# Remodeling a three-helix minibinder on a cyclic nucleotide-binding domain

## The target site

The only tryptophan in the target stands on a strand at the edge of the chosen site, a broad aromatic surface between greasy helices and polar loops. The target is a cyclic nucleotide-binding domain protein from Rhabditomorpha, and the binder is a 64-residue minibinder of three helices. Both the complexes and the binding outcomes below were computed from models of the two chains, not measured.

Target sequence: MDPINDARFYESLIKPPRQRTQDDIRNIFDQLRLLDMFSNLYSGPLKAICANARYERHSGHHLLYREGQVATCWYILLSGSVLIENNICLPYGCFGKRNGMSCRRTQDCVLLQESEMIVVEQIIFYRRDNPVRVTLNDAIQDHI

Starting binder sequence: SIDVDELSDDELLSFIAQNFSFFLENGLKESYEEFKEENPDASKEEFKKFLADFAKQIIKLFFQ

Structure prediction before any mutation:
Amino acid sequence: MDPINDARFYESLIKPPRQRTQDDIRNIFDQLRLLDMFSNLYSGPLKAICANARYERHSGHHLLYREGQVATCWYILLSGSVLIENNICLPYGCFGKRNGMSCRRTQDCVLLQESEMIVVEQIIFYRRDNPVRVTLNDAIQDHI
Amino acid sequence: SIDVDELSDDELLSFIAQNFSFFLENGLKESYEEFKEENPDASKEEFKKFLADFAKQIIKLFFQ
Repeated sequence: MDPINDARFYESLIKPPRQRTQDDIRNIFDQLRLLDMFSNLYSGPLKAICANARYERHSGHHLLYREGQVATCWYILLSGSVLIENNICLPYGCFGKRNGMSCRRTQDCVLLQESEMIVVEQIIFYRRDNPVRVTLNDAIQDHI
Repeated sequence: SIDVDELSDDELLSFIAQNFSFFLENGLKESYEEFKEENPDASKEEFKKFLADFAKQIIKLFFQ
């Protein structure tokens, strides 16, 4: 994968999600869709990531998260390198996804050098106490 | 860990129904509209297959 060096991509991604215009979302989308991990993803989900994901930059040796912390997000590495599970994650790898039913980190995650990343938030809890008894077809018709 | 490749289409559809707002926030409406435009004569079975495939992609995107 060739490095992303489009200034419009970074200018758009650095904006807080709620401040992004449709042009900003397109600038991010046009670069992310070239990544192997998104090559088979429907456009809708990718646009949602582009609209809502955050940018973070951290110095080397930064402890990104600790074992036992609640996993609220996962990451796409844009630059730098990350040590996780005795492996090194390099651009444009992803890391920090939940492992099965556990919502907690299974180990520490440390940056080996100054790194830039996309942060994709995860839903922590499904609410089982208030189930909606709606068939899938009915729910889609109601929301279209 | 969740092994999404072992889930049946019916299990994937049930998962969407239980988590419908999550899938809407992750582009279900847009993807469904694109599916209808590309497949105007899609059967009920073809629509169900689309939803199952969509669910599988979203689960893989957020879980290992």

In the starting model, binder helices 1 and 3 supplied most of the contacts. The binder's Phe20 and Leu51 lay against target Leu136, while its Phe62 lay against target Trp74. Each mutant below is compared with the parent sequence, meaning the best design up to that point.

## The end of helix 3 and the face of helix 1

The first mutant, Leu61→Tyr + Phe62→Leu, was predicted to weaken binding, so the parent sequence stayed as it was. Both residues sit at the end of binder helix 3. Leu61 had packed against target Leu41, Ile49 and Trp74, and Phe62 against target Trp74, Val120 and Gln122. The mutant's model gave no reliable placement, so its new contacts are unknown. Tyrosine probably suited the greasy pocket poorly, being larger and more polar than leucine.

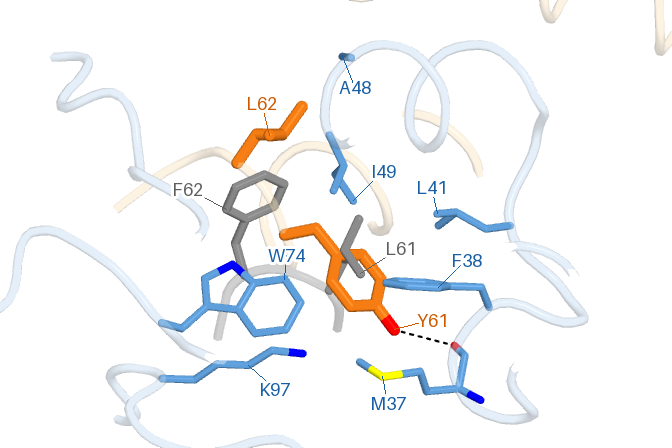
Close-up of Leu61→Tyr + Phe62→Leu, with the old side chains gray, the new ones orange and target residues including Leu41, Ile49, Trp74 and Lys97 blue. The close-ups each come from a single predicted structure, whose polar contacts are dashed; the text goes by what most predictions agree on, which may be fewer bonds.

Asn19→Leu + Phe50→Ile was also predicted to weaken binding, and the parent sequence was kept. On helix 1, the binder's Asn19 had only grazed target Tyr126; on helix 3, its Phe50 had lain against target Tyr42. No dependable pose emerged. Isoleucine cannot offer Tyr42 an aromatic partner, which may have contributed.

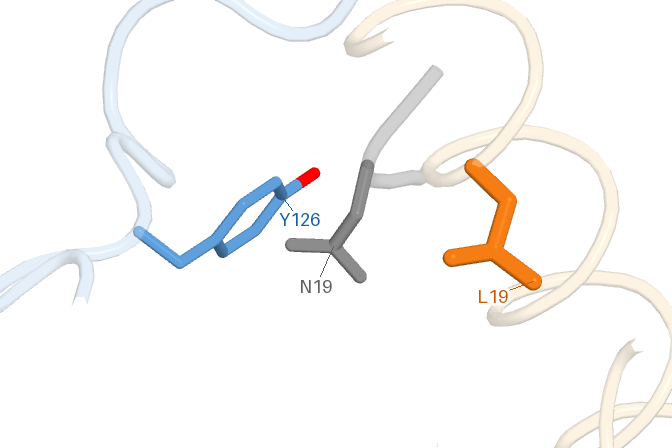
Close-up of Asn19→Leu near target Tyr126, with the mutant laid onto the earlier design's pose.

With Asn26→His + Leu61→Trp, binding was predicted to weaken greatly, and the parent sequence was again retained. Asn26, at the end of helix 1, had made slight contact with target Gly44, Pro45 and Ala48. Leu61 filled the pocket described above. The model could not place this mutant with confidence, but tryptophan was probably too large for a space occupied by leucine.

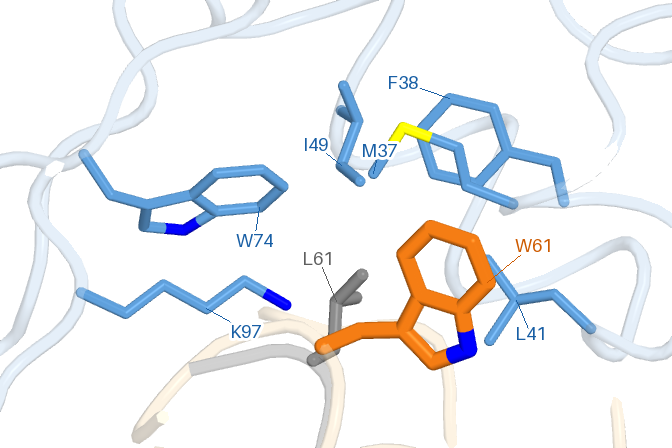
Close-up of Leu61→Trp beside target residues including Leu41, Ile49, Trp74 and Lys97, with the mutant laid onto the earlier design's pose.

Asn26→Phe + Gln64→Asp was predicted to strengthen binding and became the new parent sequence. Phe26 now packed on target Pro45, Ala48 and Ile49, where asparagine had made only slight contact. In the loop at the chain's end, Asp64 lay against target Lys97 and kept the backbone hydrogen bond to target Arg98. The binder also shifted in its pose, and Phe62 gained contact with target Ile123. A greasy ring on a greasy patch and an acid beside a lysine both make chemical sense, though the pair was not separated.

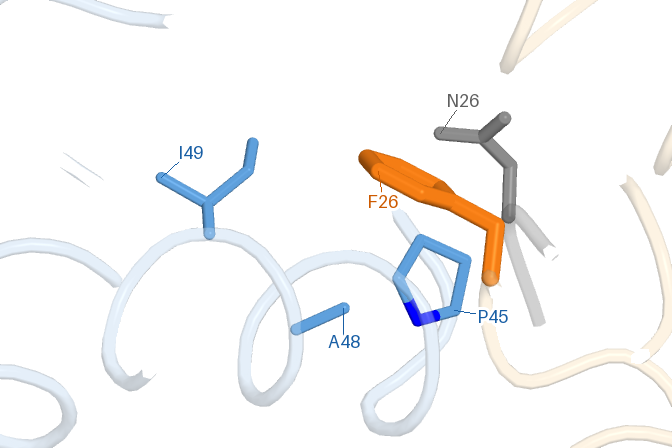
Close-up of Asn26→Phe beside target Pro45, Ala48 and Ile49.

## The target's Asn40–Ser43 loop

Glu34→Thr + Gln57→His was predicted to weaken binding greatly, and the parent sequence held. The helix 2 residue Glu34 had hydrogen-bonded to target Ser43. From helix 3, the side chain of Gln57 had hydrogen-bonded to the backbone of target Asn40 and Tyr42 while packing on Leu41 and Tyr42. The mutant had no trustworthy pose. One plausible cost was the loss of glutamine's amide, which had served this polar stretch of backbone.

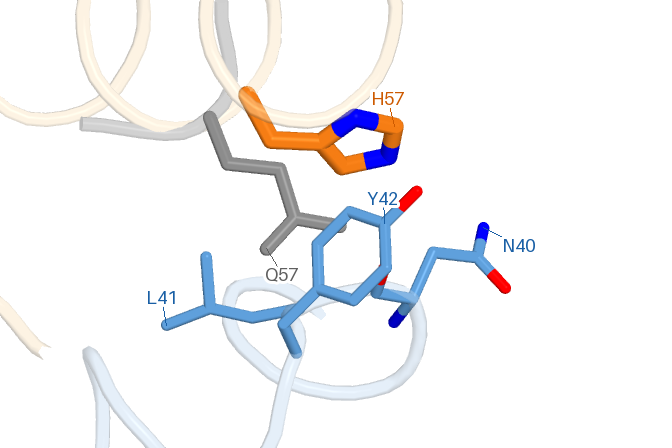
Close-up of Gln57→His with target Asn40, Leu41 and Tyr42.

The next mutant, Leu28→Val + Phe50→Ile, was likewise predicted to weaken binding by a large margin and was not carried forward. Leu28, on helix 2, had brushed target Ile144, while Phe50 had packed on target Tyr42. The modeled placement was again unreliable. Both changes removed side-chain bulk, which may have thinned the packing, but their separate effects cannot be told apart.

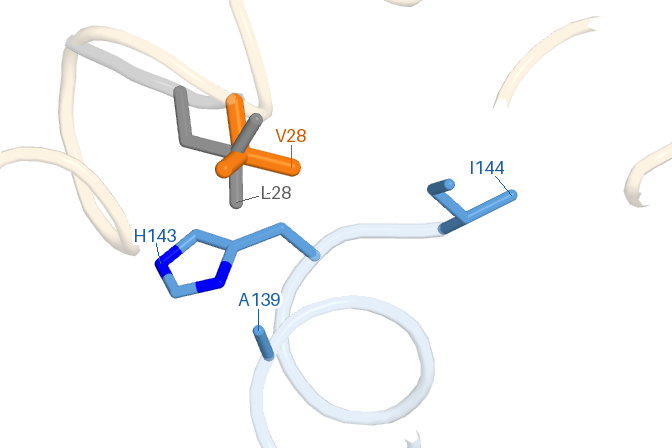
Close-up of Leu28→Val with target Ala139, His143 and Ile144.

## The target strands around Trp74

Lys48→Arg + Phe62→Val was predicted to weaken binding greatly, leaving the parent sequence unchanged. Lys48, on helix 3, had made only marginal contact with target Leu136. Phe62 had covered target Trp74, Val120, Gln122 and Ile123. No confident model of the mutant was obtained. Valine is much smaller than phenylalanine and lacks a ring, so it probably left this surface poorly covered.

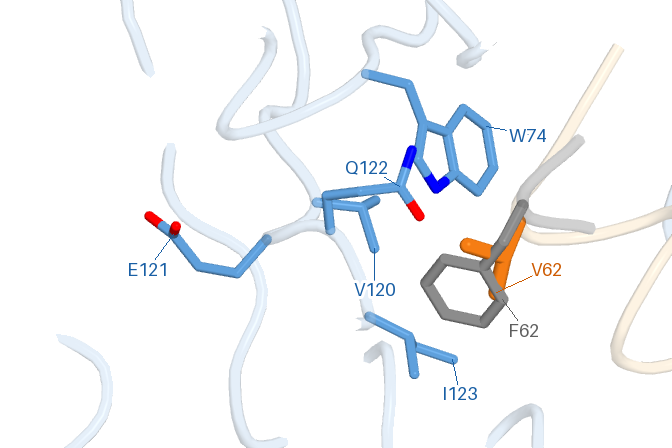
Close-up of Phe62→Val near target Trp74, Val120, Glu121, Gln122 and Ile123, with the mutant laid onto the earlier design's pose.

For Phe20→Trp + Leu61→Ala, too, binding was predicted to weaken greatly, and the parent sequence stood. Phe20 had packed from helix 1 on target Ile140 and His143. Leu61 had reached target Phe38, Leu41, Ile49 and Trp74. The new pose was not dependable. Alanine's short side chain would be expected to leave much of the Leu61 pocket empty.

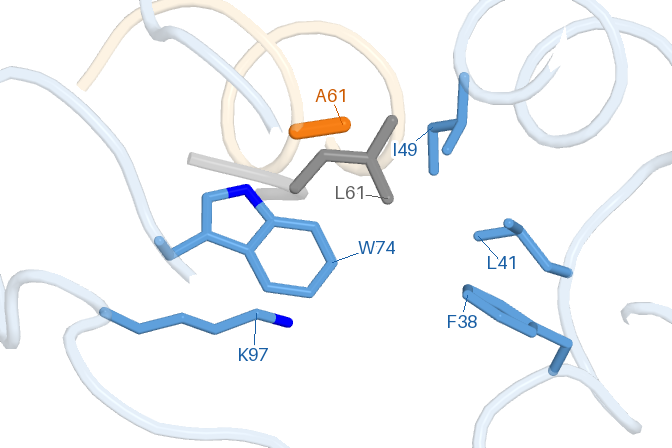
Close-up of Leu61→Ala with target Phe38, Leu41, Ile49, Trp74 and Lys97.

Tyr32→Phe + Phe62→Ala was predicted to cause another large weakening, and the parent sequence was retained. Tyr32, on helix 2, had touched target Ile144; Phe62 had packed across Trp74, Val120, Gln122 and Ile123 on the target. The mutant could not be placed reliably. Losing nearly all of the Phe62 side chain was probably costly, although Tyr32→Phe changed at the same time.

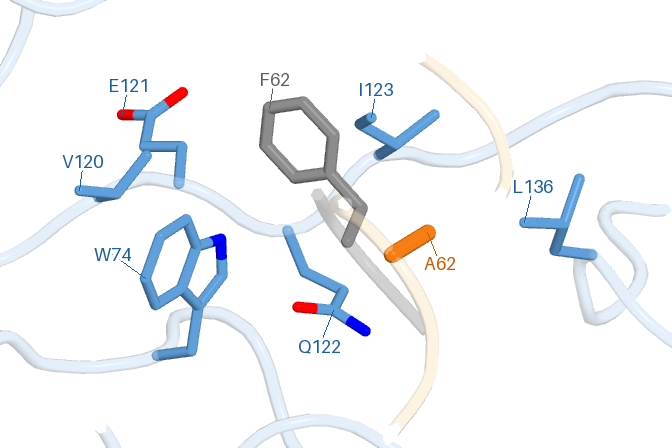
Close-up of Phe62→Ala with target residues including Trp74, Val120, Gln122, Ile123 and Leu136.

## Tyr42 and the Phe125–Tyr126 edge

Asp10→Leu + Phe50→Leu was predicted to weaken binding, and the parent sequence was kept. Residue 10, on helix 1, had no steady target contact before or after. Leu50 only skimmed target Tyr42, which Phe50 had packed against. Binder Phe35 gained contact with Tyr42, while Ser31 lost its own. Leucine's lack of an aromatic ring may explain the poorer fit.

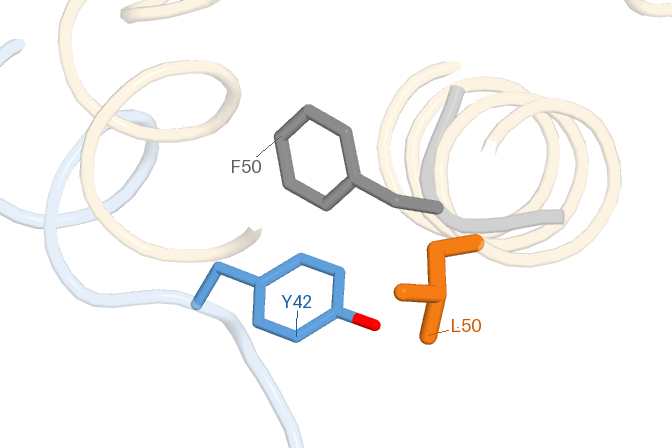
Close-up of Phe50→Leu beside target Tyr42.

Asn19→Ala + Asp64→Tyr was predicted to weaken binding, so neither change was adopted. In the parent sequence, Asn19 had packed on target Phe125 and its side chain had hydrogen-bonded to the backbone of Tyr126; Ala19 merely grazed target Val132. Tyr64 lost both the packing on target Lys97 and the backbone hydrogen bond to Arg98. The pose shifted, with new hydrogen bonds from binder Ser31 and Glu34 to the backbone of target Gly44 and Ser43. Alanine cannot replace asparagine's polar side chain, a likely part of the loss.

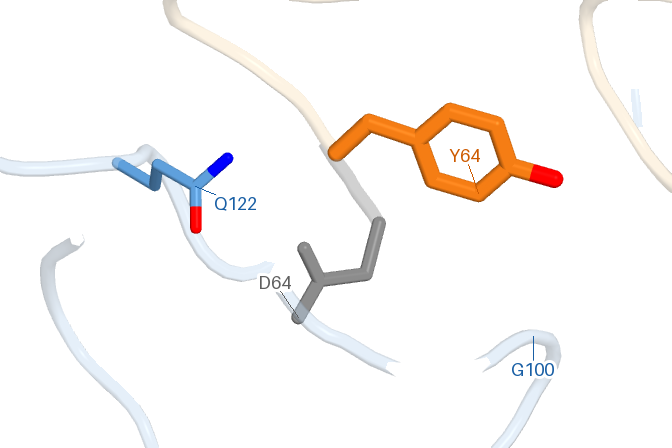
Close-up of Asp64→Tyr beside target Gly100 and Gln122, with the old binder laid onto the new pose.

## Helix 1 against His143

Phe20→Ile + Asp53→Lys was predicted to strengthen binding, and both changes entered the parent sequence. Ile20 kept contact with target His143 but gave up Ile140. Lys53, on helix 3, lightly touched target Tyr42, where Asp53 had no steady contact. Binder Ala17 gained packing on target Leu136, while Glu34 lost its hydrogen bond to Ser43. These mixed contacts do not clearly account for the improvement.

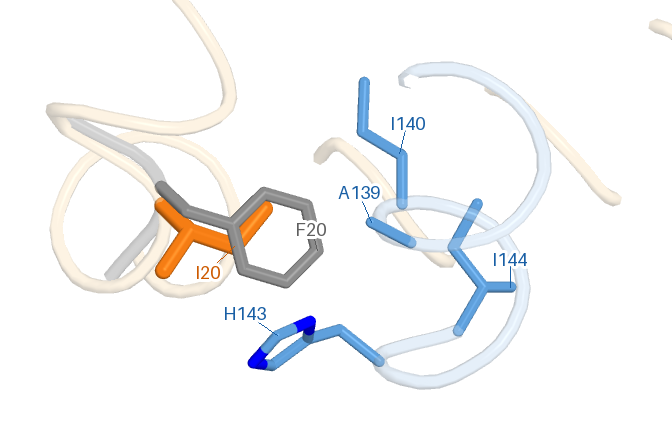
Close-up of Phe20→Ile with target Ala139, Ile140, His143 and Ile144.

## The Leu61 pocket and the Gln57 contacts

Ser1→Gly + Leu61→Val was predicted to weaken binding greatly and was set aside. Ser1, in the opening loop, had lightly touched target Asn99 and Gly100. Leu61 had packed on target Phe38, Leu41 and Trp74, with its backbone hydrogen-bonded to Lys97. The model offered no reliable pose. Valine is greasy like leucine but shorter, so it may have filled the pocket incompletely.

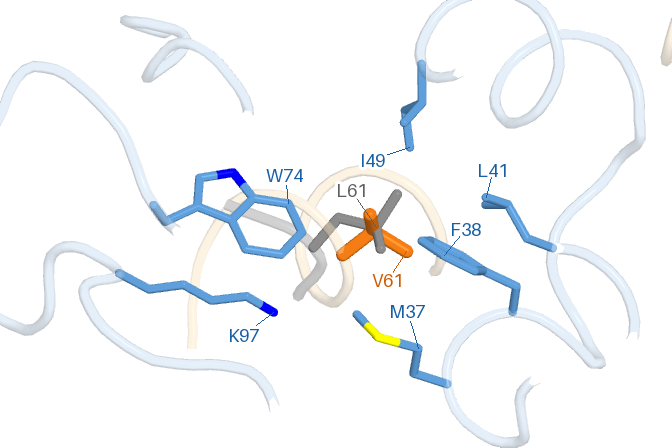
Close-up of Leu61→Val with target residues including Phe38, Leu41, Ile49, Trp74 and Lys97.

Leu7→Asp + Gln57→His also brought a large predicted weakening, and the parent sequence remained. In the opening loop, Leu7 had grazed target Arg127, but Asp7 made no steady contact. His57 still packed on target Leu41, yet it lost Tyr42 and both hydrogen bonds to the target backbone. Binder Phe26 also lost target Pro45. The missing polar contacts offer a reasonable, if partial, explanation.

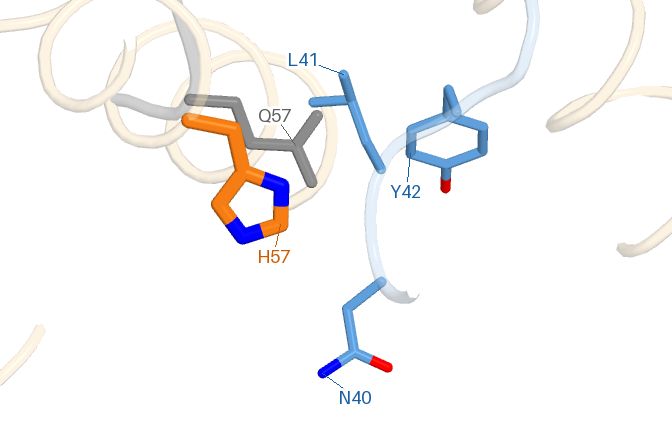
Close-up of Gln57→His with target Asn40, Leu41 and Tyr42.

## The chain end and the Arg98–Gly100 loop

Leu24→Lys + Phe63→Tyr was predicted to strengthen binding, giving a new parent sequence. Lys24, on helix 1, only brushed target His143, which Leu24 had packed against. In the final loop, Tyr63 kept Phe63's contacts with target Arg98 and Phe125, added Gly100, and hydrogen-bonded through its side chain to the backbone of Ile123. Elsewhere, binder Leu61 lost target Trp74, while Leu13, Phe47 and Ile58 gained contacts. Tyrosine's mix of ring and polar hydroxyl probably suited this loop, though Lys24 may have contributed.

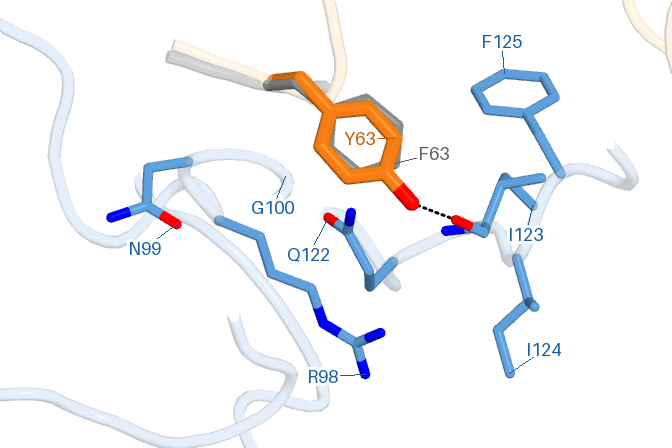
Close-up of Phe63→Tyr with target residues including Arg98, Gly100, Ile123 and Phe125.

Lys24→Arg + Leu61→Glu was predicted to weaken binding greatly, and the parent sequence was not altered. Lys24 had barely reached target His143. Leu61 had packed on target Leu41 and Ile49, with its backbone hydrogen-bonded to Trp74 and Lys97. The mutant yielded no dependable placement. A charged glutamate would be expected to fare badly between the greasy side chains of Leu41 and Ile49.

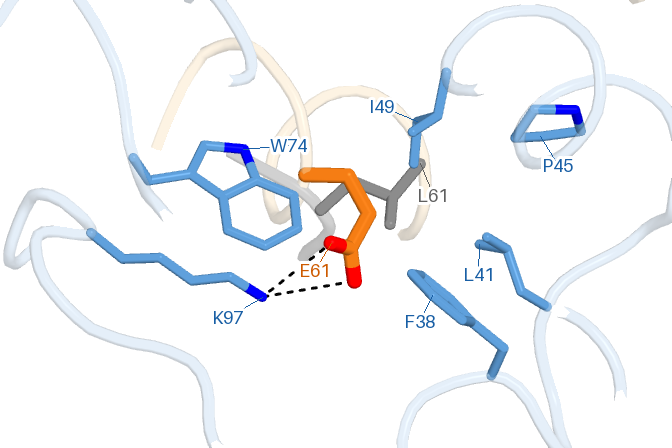
Close-up of Leu61→Glu with target residues including Phe38, Leu41, Ile49, Trp74 and Lys97.

## The Gln122–Phe125 edge

Ile2→Glu + Phe62→His was predicted to weaken binding, and the parent sequence was retained. Ile2, in the opening loop, had lightly touched target Asn99, Gly100 and Arg127; Glu2 made no steady contact. His62 hydrogen-bonded to target Trp74 and kept its backbone hydrogen bond to Gln122, but its packing shrank to Ile123. Histidine is smaller and more polar than phenylalanine, so the new hydrogen bond may not have repaid the lost greasy contact.

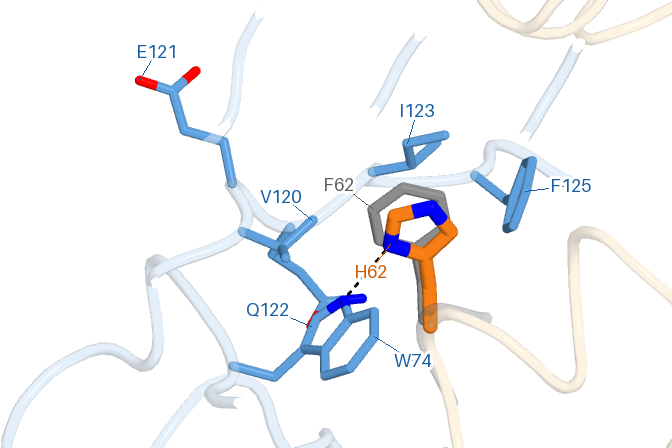
Close-up of Phe62→His with target residues including Trp74, Gln122, Ile123 and Phe125.

Phe22→Ile + Glu25→Asp was predicted to strengthen binding, and the parent sequence took on both changes. These helix 1 positions kept their contacts: Ile22 on target Ile123 and Phe125, and Asp25 lightly on Ala48. Binder Phe23 gained packing on Phe125, but Leu13 lost Asn137 and Tyr63 lost its hydrogen bond to the backbone of Ile123. The contacts leave the gain largely unexplained.

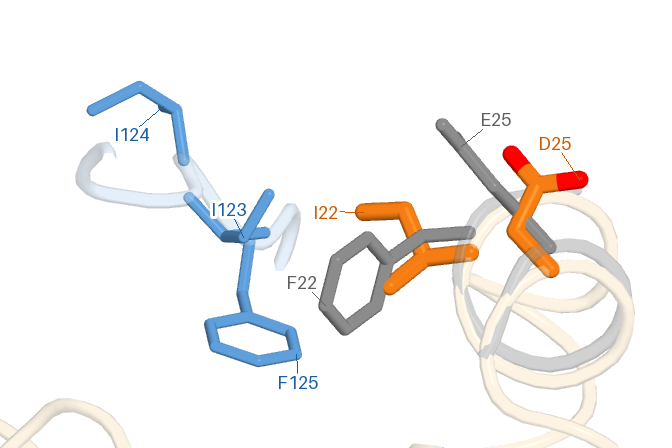
Close-up of Phe22→Ile + Glu25→Asp with target Ile123, Ile124 and Phe125.

Lys24→Leu + Phe62→Trp was predicted to weaken binding greatly, and the parent sequence was kept. Leu24 only grazed target His143 and Ile144, whereas Lys24 had packed on His143. Trp62 retained the packing on Val120, Gln122, Ile123 and Phe125, added Trp74, and hydrogen-bonded through its side chain to the backbone of Glu121. However, the backbone hydrogen bond to Gln122 disappeared, as did binder contacts from Gln18 and Glu34. With so much packing retained, the size of the loss is not well explained.

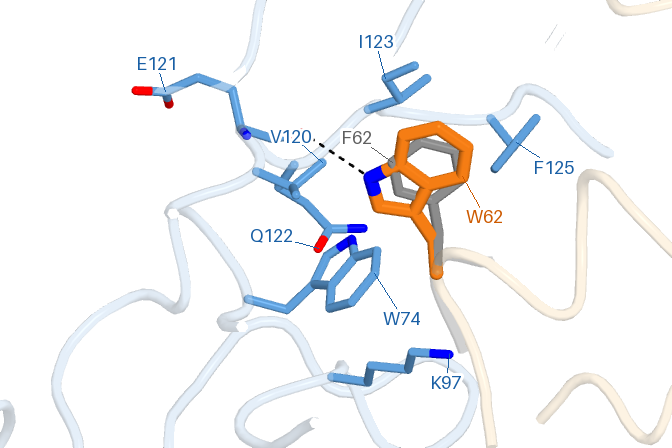
Close-up of Phe62→Trp with target residues including Trp74, Val120, Glu121, Gln122 and Phe125.

## The final complex

The best design overall was the parent sequence left by Phe22→Ile + Glu25→Asp. It carried eight changes from the start and was predicted to bind far more strongly than the starting design.

Final binder sequence: SIDVDELSDDELLSFIAQNISIFKDFGLKESYEEFKEENPDASKEEFKKFLAKFAKQIIKLFYD

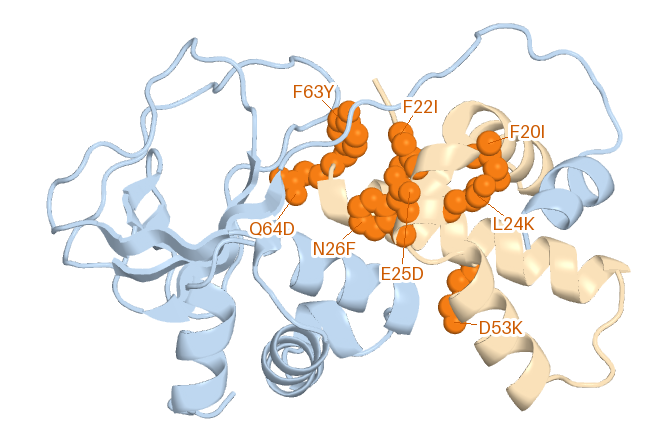
The whole final complex, with the target pale blue, the binder pale orange and the side chains that differ from the start shown as orange spheres.

## What this target wants from a binder

The predictions favored a greasy, well-filled end to helix 3. At position 61, leucine suited the pocket near target Leu41 and Ile49; tyrosine, tryptophan, alanine, valine and glutamate all appeared in weaker mutants. At position 62, phenylalanine was favored over leucine, valine, alanine, histidine and tryptophan. Every one of these changes came with a partner, so the pattern is suggestive rather than proven.

Position 50 seemed to want an aromatic ring against target Tyr42, since neither isoleucine nor leucine improved on phenylalanine. Position 57 favored glutamine, whose side chain can pack and also hydrogen-bond to the backbone of Asn40 and Tyr42. Position 19 likewise favored asparagine beside Tyr126 over leucine or alanine.

Around the rim, the favored pairs placed phenylalanine at 26 against Pro45 and Ala48, tyrosine at 63 near Arg98, and aspartate at 64 near Lys97. Isoleucine was accepted at positions 20 and 22, and lysine at 24, but the contacts do not show how much each contributed. The predictions advise against placing charge in the Leu61 pocket, trimming Phe62, or giving up Gln57's polar contacts. They also caution that added contacts alone do not ensure stronger predicted binding, as Phe62→Trp with Lys24→Leu showed.